Nanobody substitutions against a Stage 0 sporulation protein A homolog

The target is the Stage 0 sporulation protein A homolog from Oscillospiraceae.

Target sequence: MEILLVDDERLARACTQSMLEEILSGVEVRFHHASTAAQALEWLEDRGAPDLAIVDYKMPKCSGLELVERAGPCCPGTVWVLLSGYDLADERSRIEAAGVRFTLSKPAGVEEFSTVVSHIWGNGGAMP

Starting nanobody, numbered sequentially like the target: QVQLVETGGGLVQAGGSLRLSCAASGNISSIKVYGWFRQAPGKQRELVAAILDNGNIVYADSVKGRFTISRDNTKGSVYLQMNSLKPEDTAVYYCAALSDIYNYDEFDYWGRGTQVTVSS

Here is the predicted structure of the unmutated complex.
């Protein structure tokens, strides 16, 4: 399983990875980190689509929503999750059109990420 | 109910080294993240390094390759080895601890700080 974490805050990505490692205990998982949308796009070009991408909305120069809009068409099997500390009601139409599967309010914890994981694998996956 | 005490600060010449220690006491088994923060006069407090209970380590770009965070779970001690010090590293350094990684934006426990001064 390939998971991409995109957030300009390193501690945020480390904490998200720690929570996902707990939830996905016993599953072989590879985590990939990007601090900017540009780094994420470069990784996607070199390595192909992840199974799951957790993307922070607020990032310098290129938002997480802009990242998903640009990358989504090339990653049809990727589950896109958008994290935000802001109310995204004004962006709802763009979020749906971009193919974002989940939006989570920051701070997001084990319960929120467990729900995301269960939807990915709940229809026939190994995870409960 | 966690107490943190920093030691090891002081005055050092540019290019020199210091090792900061943080002694943690109380209910330290609940701690998920230890962090070192610093605050220079007139600036916002910033993360320098953090170590998670799973062993993952985070550094600020400005200190990567020069500073090393470590911990001794037996003693409840957290360390910051600071090498190749620069005048811009001058700040009060704080040890901090977090019991719930969900709240990583707001550490629960803070030490009083130790002054590090790097002269040219």

All structures and outcomes here are computer predictions, and none has been confirmed by experiment.

Problem. Round 1 makes Y104I in CDR3 of the starting nanobody, the first baseline. How does it fare?

Solution. It ranks far lower and is dropped. Binder Y104 packs against L11, A12 and C15 on a target helix, whereas the variant cannot be placed with confidence. Isoleucine is hydrophobic too, but probably lacks the reach and broad face that the ring offers this patch.

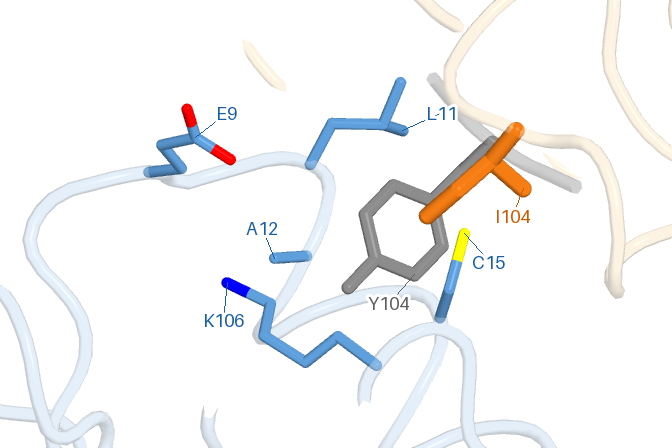
Y104I is laid onto the earlier pose near target E9, L11, A12, C15 and K106, with the old side chain gray, the new one orange and target residues blue. Throughout, dashed lines are the polar contacts of just the one model drawn; some don't hold up in repeat predictions, and the text doesn't count them.

Problem. Round 2 tries V58A in CDR2. What happens to predicted binding?

Solution. The substitution is predicted to weaken binding, so the baseline stays. Binder V58 rests against target R10 and L11, and with alanine no reliable pose emerges. Valine's extra methyl groups likely supply useful packing against the leucine and the nonpolar stem of the arginine.

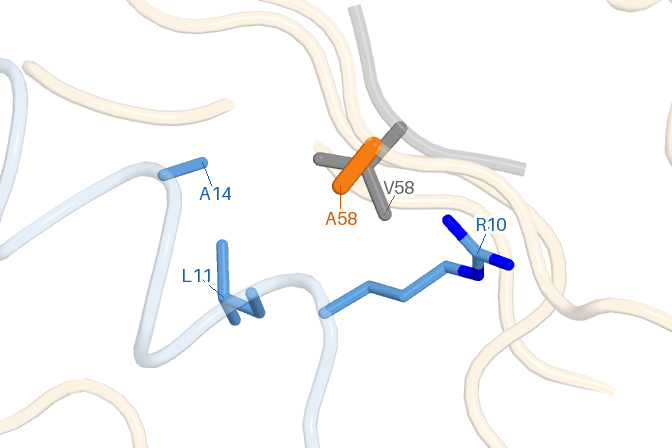
V58A is shown with target R10, L11 and A14.

Problem. What does S99L in CDR3 do in round 3?

Solution. The ranking is essentially unchanged, and serine stays. Neither side chain makes a lasting contact with the target, so the added hydrophobic surface apparently finds no partner.

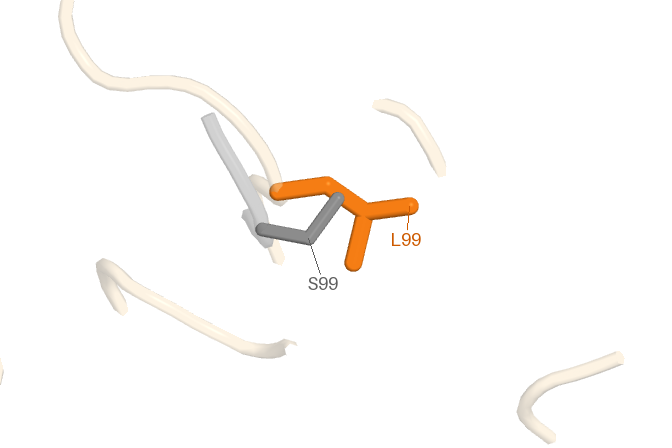
S99L is shown with no target residue close enough to draw.

Problem. Round 4 tests V58P in CDR2. Where does it rank?

Solution. It falls far below the baseline and is discarded. Valine's packing on target R10 and L11 again gives way to an uncertain pose. Proline also lacks a backbone NH and restricts the chain's shape, which may explain why it costs more than alanine.

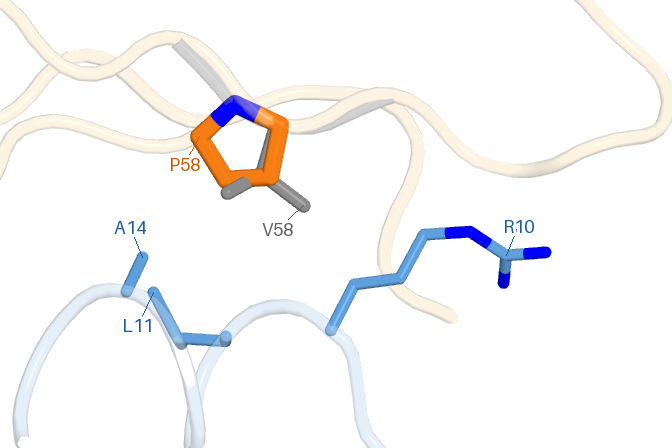
V58P is laid onto the earlier pose beside target R10, L11 and A14.

Problem. Round 5 introduces L52Q in CDR2. What is the effect?

Solution. It is predicted to weaken binding greatly, and leucine is retained. Binder L52 covers target A14 and C15, while the glutamine variant has no dependable pose. A polar amide is probably a poor match for these small, largely nonpolar residues.

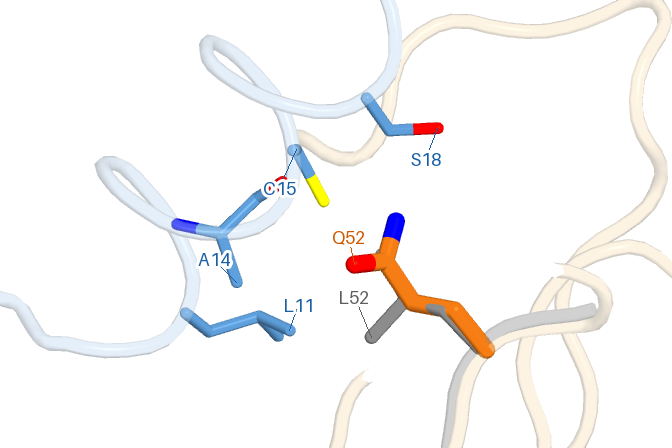
L52Q is laid onto the earlier pose near target L11, A14, C15 and S18.

Problem. How does N56A, also in CDR2, compare in round 6?

Solution. It ranks about level with the baseline and is not adopted. Binder N56 only grazes target Q17, and alanine has no consistent contact. That glancing touch seems to contribute little.

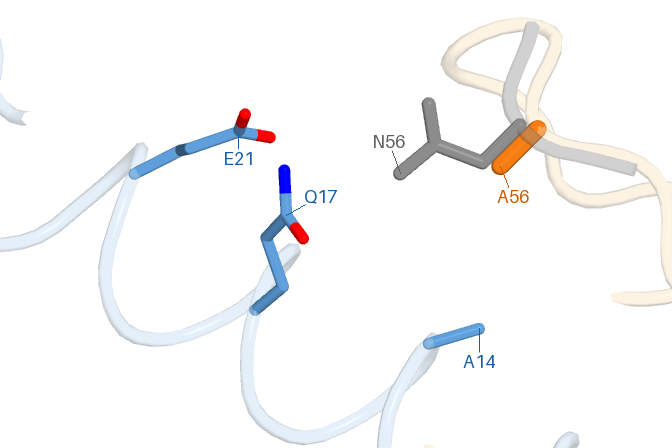
N56A is shown with target A14, Q17 and E21.

Problem. Round 7 makes E106N in CDR3. How does the prediction respond?

Solution. The substitution is predicted to strengthen binding greatly, and this variant becomes the baseline. Neither glutamate nor asparagine holds a steady contact with the target, so direct contacts do not explain the gain. Removing a negative charge might suit the acidic target or alter the loop's preferred shape, but both ideas are conjecture.

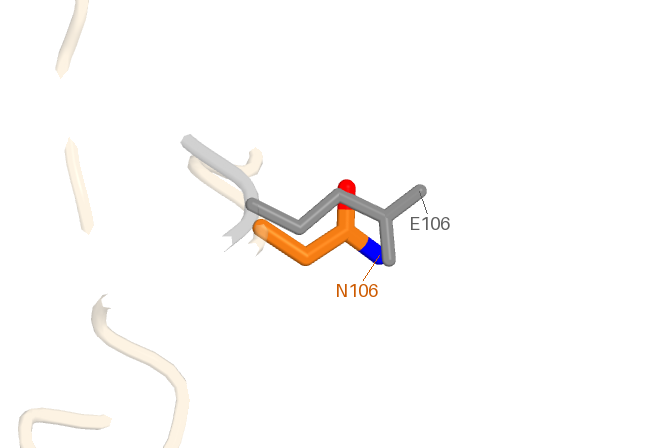
E106N is shown with no target residue within drawing range.

Problem. Round 8 combines D100N+Y102A in CDR3. What is the result?

Solution. The pair ranks higher, and both substitutions are carried forward. Binder position 100 has no persistent target contact before or after. Y102 packs against target M19, P107 and G109, whereas A102 only brushes these and A108. The design thus improves despite lighter packing. Losing a charge, losing bulk or both could be responsible, and this round cannot separate them.

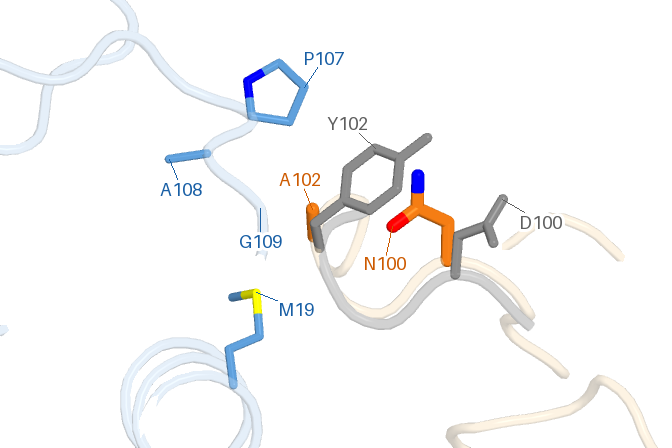
D100N+Y102A is shown with target M19, P107, A108 and G109.

Problem. In round 9, what follows from N103Y in CDR3?

Solution. Predicted binding stays much the same, as does the baseline. Binder N103 lightly touches target P107, and tyrosine packs against it. Aromatic rings often sit well on proline, but the fuller contact brings no evident benefit here.

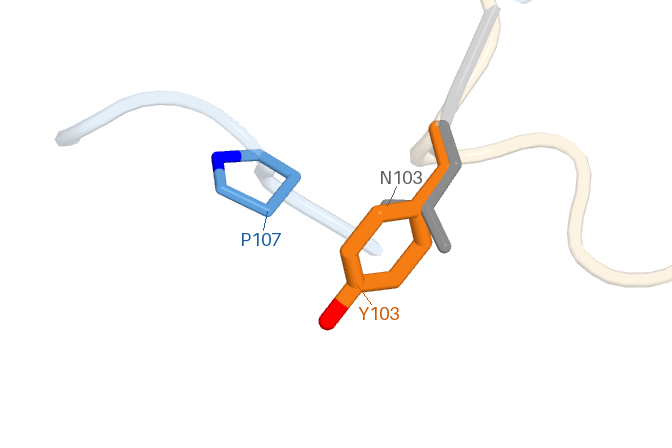
N103Y is shown beside target P107.

Problem. Round 10 tries L52G in CDR2. How does the design fare?

Solution. It ranks far lower and is set aside. Glycine loses leucine's packing on target A14 and C15, the pose shifts, and binder N54 loses its hydrogen bond to target E21. Together with L52Q, this suggests that the position needs nonpolar bulk to seat CDR2 against the helix.

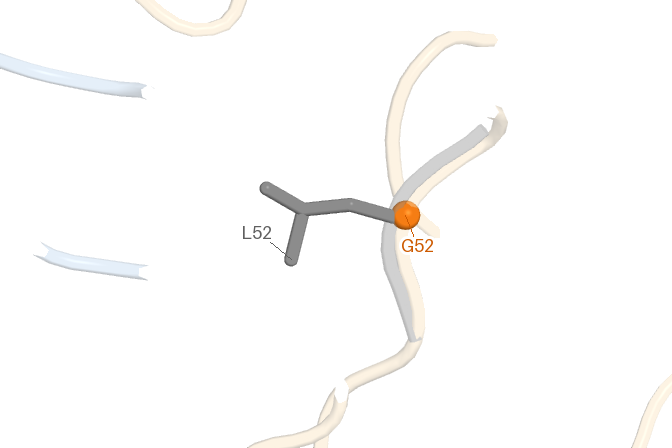
L52G is shown with the old binder laid onto the new pose and no target residue near enough to draw.

Problem. Round 11 tests I101Y in CDR3. What does it do to predicted binding?

Solution. It is predicted to strengthen binding and joins the baseline. Binder I101 packs on target C15 and M19, and tyrosine extends that coverage to S18. Elsewhere, binder K32 in CDR1 gains a salt bridge to target E22, while binder L52 loses contact with target C15 and binder N54 loses its hydrogen bond to target E21. The larger ring plausibly covers the helix better, though the rearranged contacts may share in the gain.

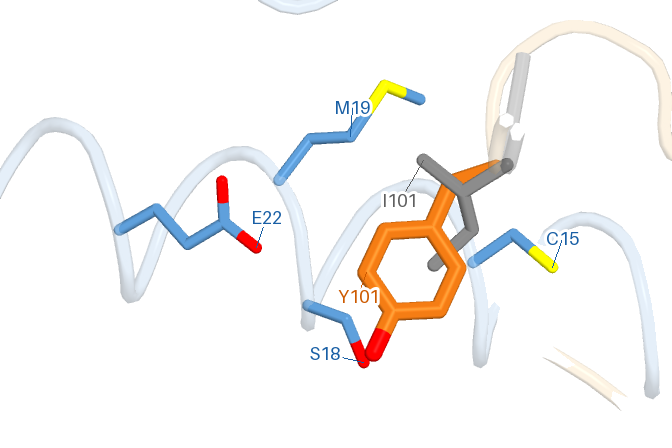
I101Y is shown with target C15, S18, M19 and E22.

Problem. Where does N56G in CDR2 rank in round 12?

Solution. It ties roughly with the baseline, so asparagine remains. Binder N56 now skims target S18 and E21, and glycine makes no stable contact. As with alanine, removing the amide appears to matter little at this edge of the interface.

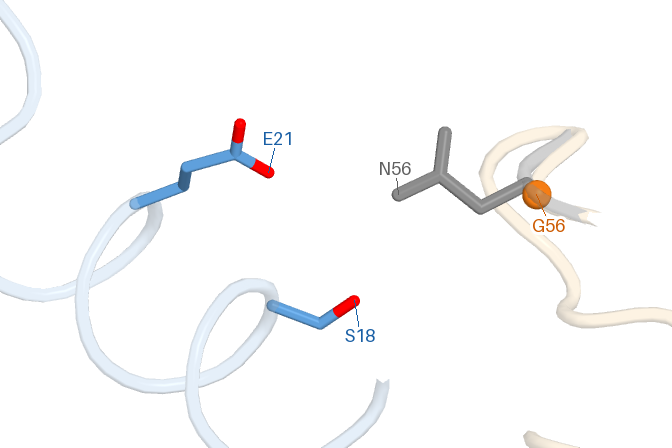
N56G is shown near target S18 and E21.

Problem. Round 13 pairs Y101R+A102Y in CDR3. What is the outcome?

Solution. The variant ranks lower, and neither substitution is kept. Binder R101 still packs on target C15, S18 and M19, and adds hydrogen bonding to the side chain and backbone of S18 and a salt bridge to E22. Binder Y102 reaches target M19 and G109 as well as P107, which alanine now packs against.

Meanwhile, binder K32 loses its bridge to target E22, binder N54 switches its hydrogen bond from target S18 to E21, and binder L52 regains target C15. Arginine may simply replace lysine as the partner of E22, but the decline cannot be assigned to either substitution from this pair.

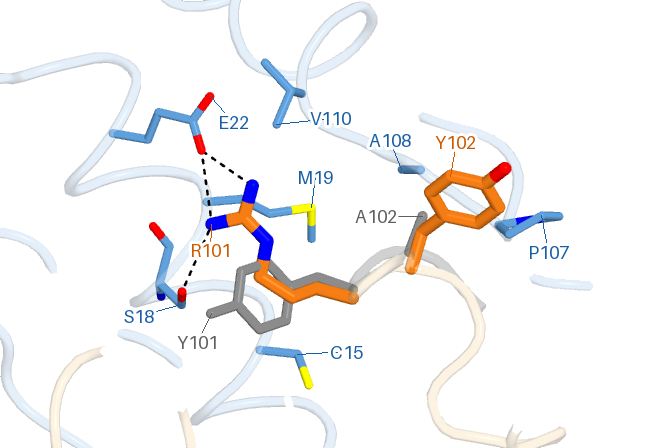
Y101R+A102Y is shown with target C15, S18, M19, E22, P107, A108 and V110.

Problem. How does Y101H+D105T in CDR3 compare in round 14?

Solution. The combination is predicted to weaken binding, leaving the baseline in place. Histidine packs on target C15, S18 and M19, as tyrosine does. Binder D105 lies near the similarly charged target E9, and threonine removes that pairing without forming a steady contact.

Binder L52 regains target C15 and binder N54 bonds to target E21, but binder K32 loses its bridge to target E22 and binder A102 comes off target P107. These losses may outweigh any relief of repulsion, although neither substitution is tested alone.

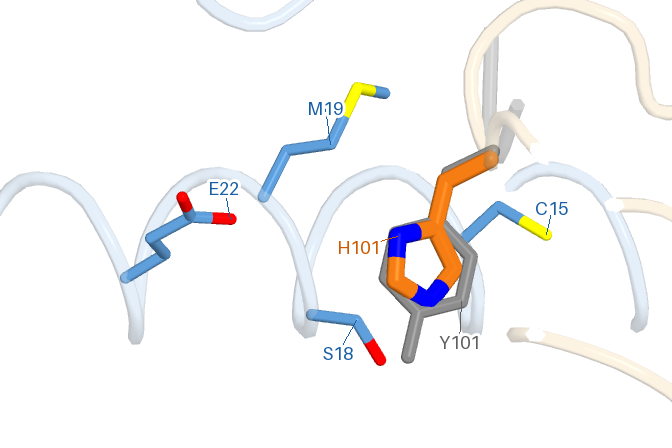
Y101H is shown with target C15, S18, M19 and E22.

Problem. Round 15 makes A102Y by itself in CDR3. Where does it land?

Solution. It ranks below the baseline, so alanine stays. Binder A102 packs on target P107, and tyrosine adds M19 and G109. The broader contact does not explain the decline, though a bulky ring might keep the neighboring residues from settling well. Alanine is therefore favored in this background, and A102Y could account for the loss in round 13 without any harm from arginine.

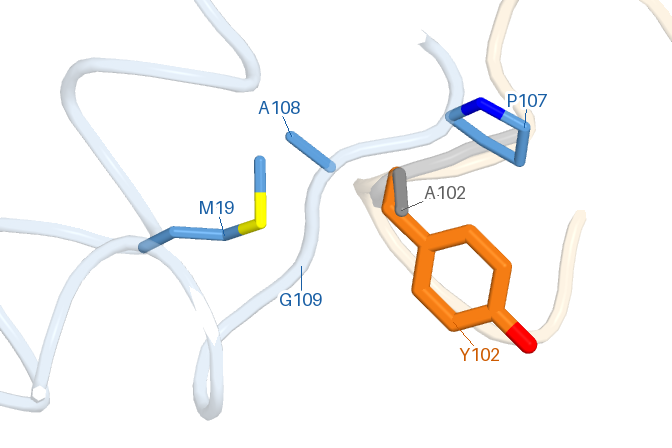
A102Y is shown with target M19, P107, A108 and G109.

Problem. Round 16 tries Y59D in CDR2. What is the predicted effect?

Solution. There is no appreciable change, and tyrosine is kept. Binder Y59 just touches target R10, while D59 forms a salt bridge and a backbone hydrogen bond with it. The charges are complementary, but the gain may be offset by the cost of shedding water from charged groups.

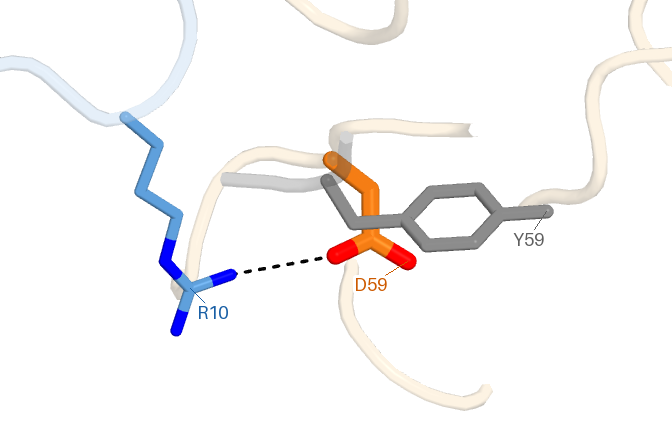
Y59D is shown beside target R10.

The best design overall is the baseline from round 11, carrying D100N+I101Y+Y102A+E106N. It ranks far higher than the starting nanobody, and its interface is predicted with confidence.

Final nanobody sequence: QVQLVETGGGLVQAGGSLRLSCAASGNISSIKVYGWFRQAPGKQRELVAAILDNGNIVYADSVKGRFTISRDNTKGSVYLQMNSLKPEDTAVYYCAALSNYANYDNFDYWGRGTQVTVSS

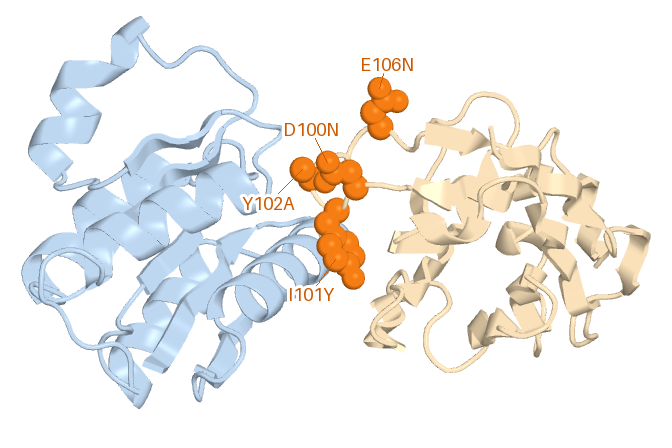
The final complex is shown with the target pale blue, the binder pale orange and the side chains that differ from the start as orange spheres.

The predictions favor nonpolar and aromatic cover for the target helix running through L11 to M19. On the binder, that means a ring at Y104 over target L11, A12 and C15, leucine at 52 against target A14, and valine at 58 against target R10. Tyrosine at 101 improves on isoleucine across target C15, S18 and M19, while a small alanine at 102 is preferred beside target P107. The neutral N106 is also favored, as is N100 in combination with A102, although neither steadily touches the target.

In the final model, binder L47 and F107 also pack on target L11, binder K32 and D61 form salt bridges with target E22 and R10 respectively, and binder N54 hydrogen-bonds to target S18. None of these is tested by substitution. Like charges remain close, binder D105 to target E9 and binder K64 to target R10, and the value of removing them is unresolved.

The predictions argue against isoleucine at binder position 104, glutamine or glycine at 52, alanine or proline at 58, and tyrosine at 102 beside Y101. The substitutions tried at 56, 59, 99 and 103 make little difference, even where they add packing or a salt bridge.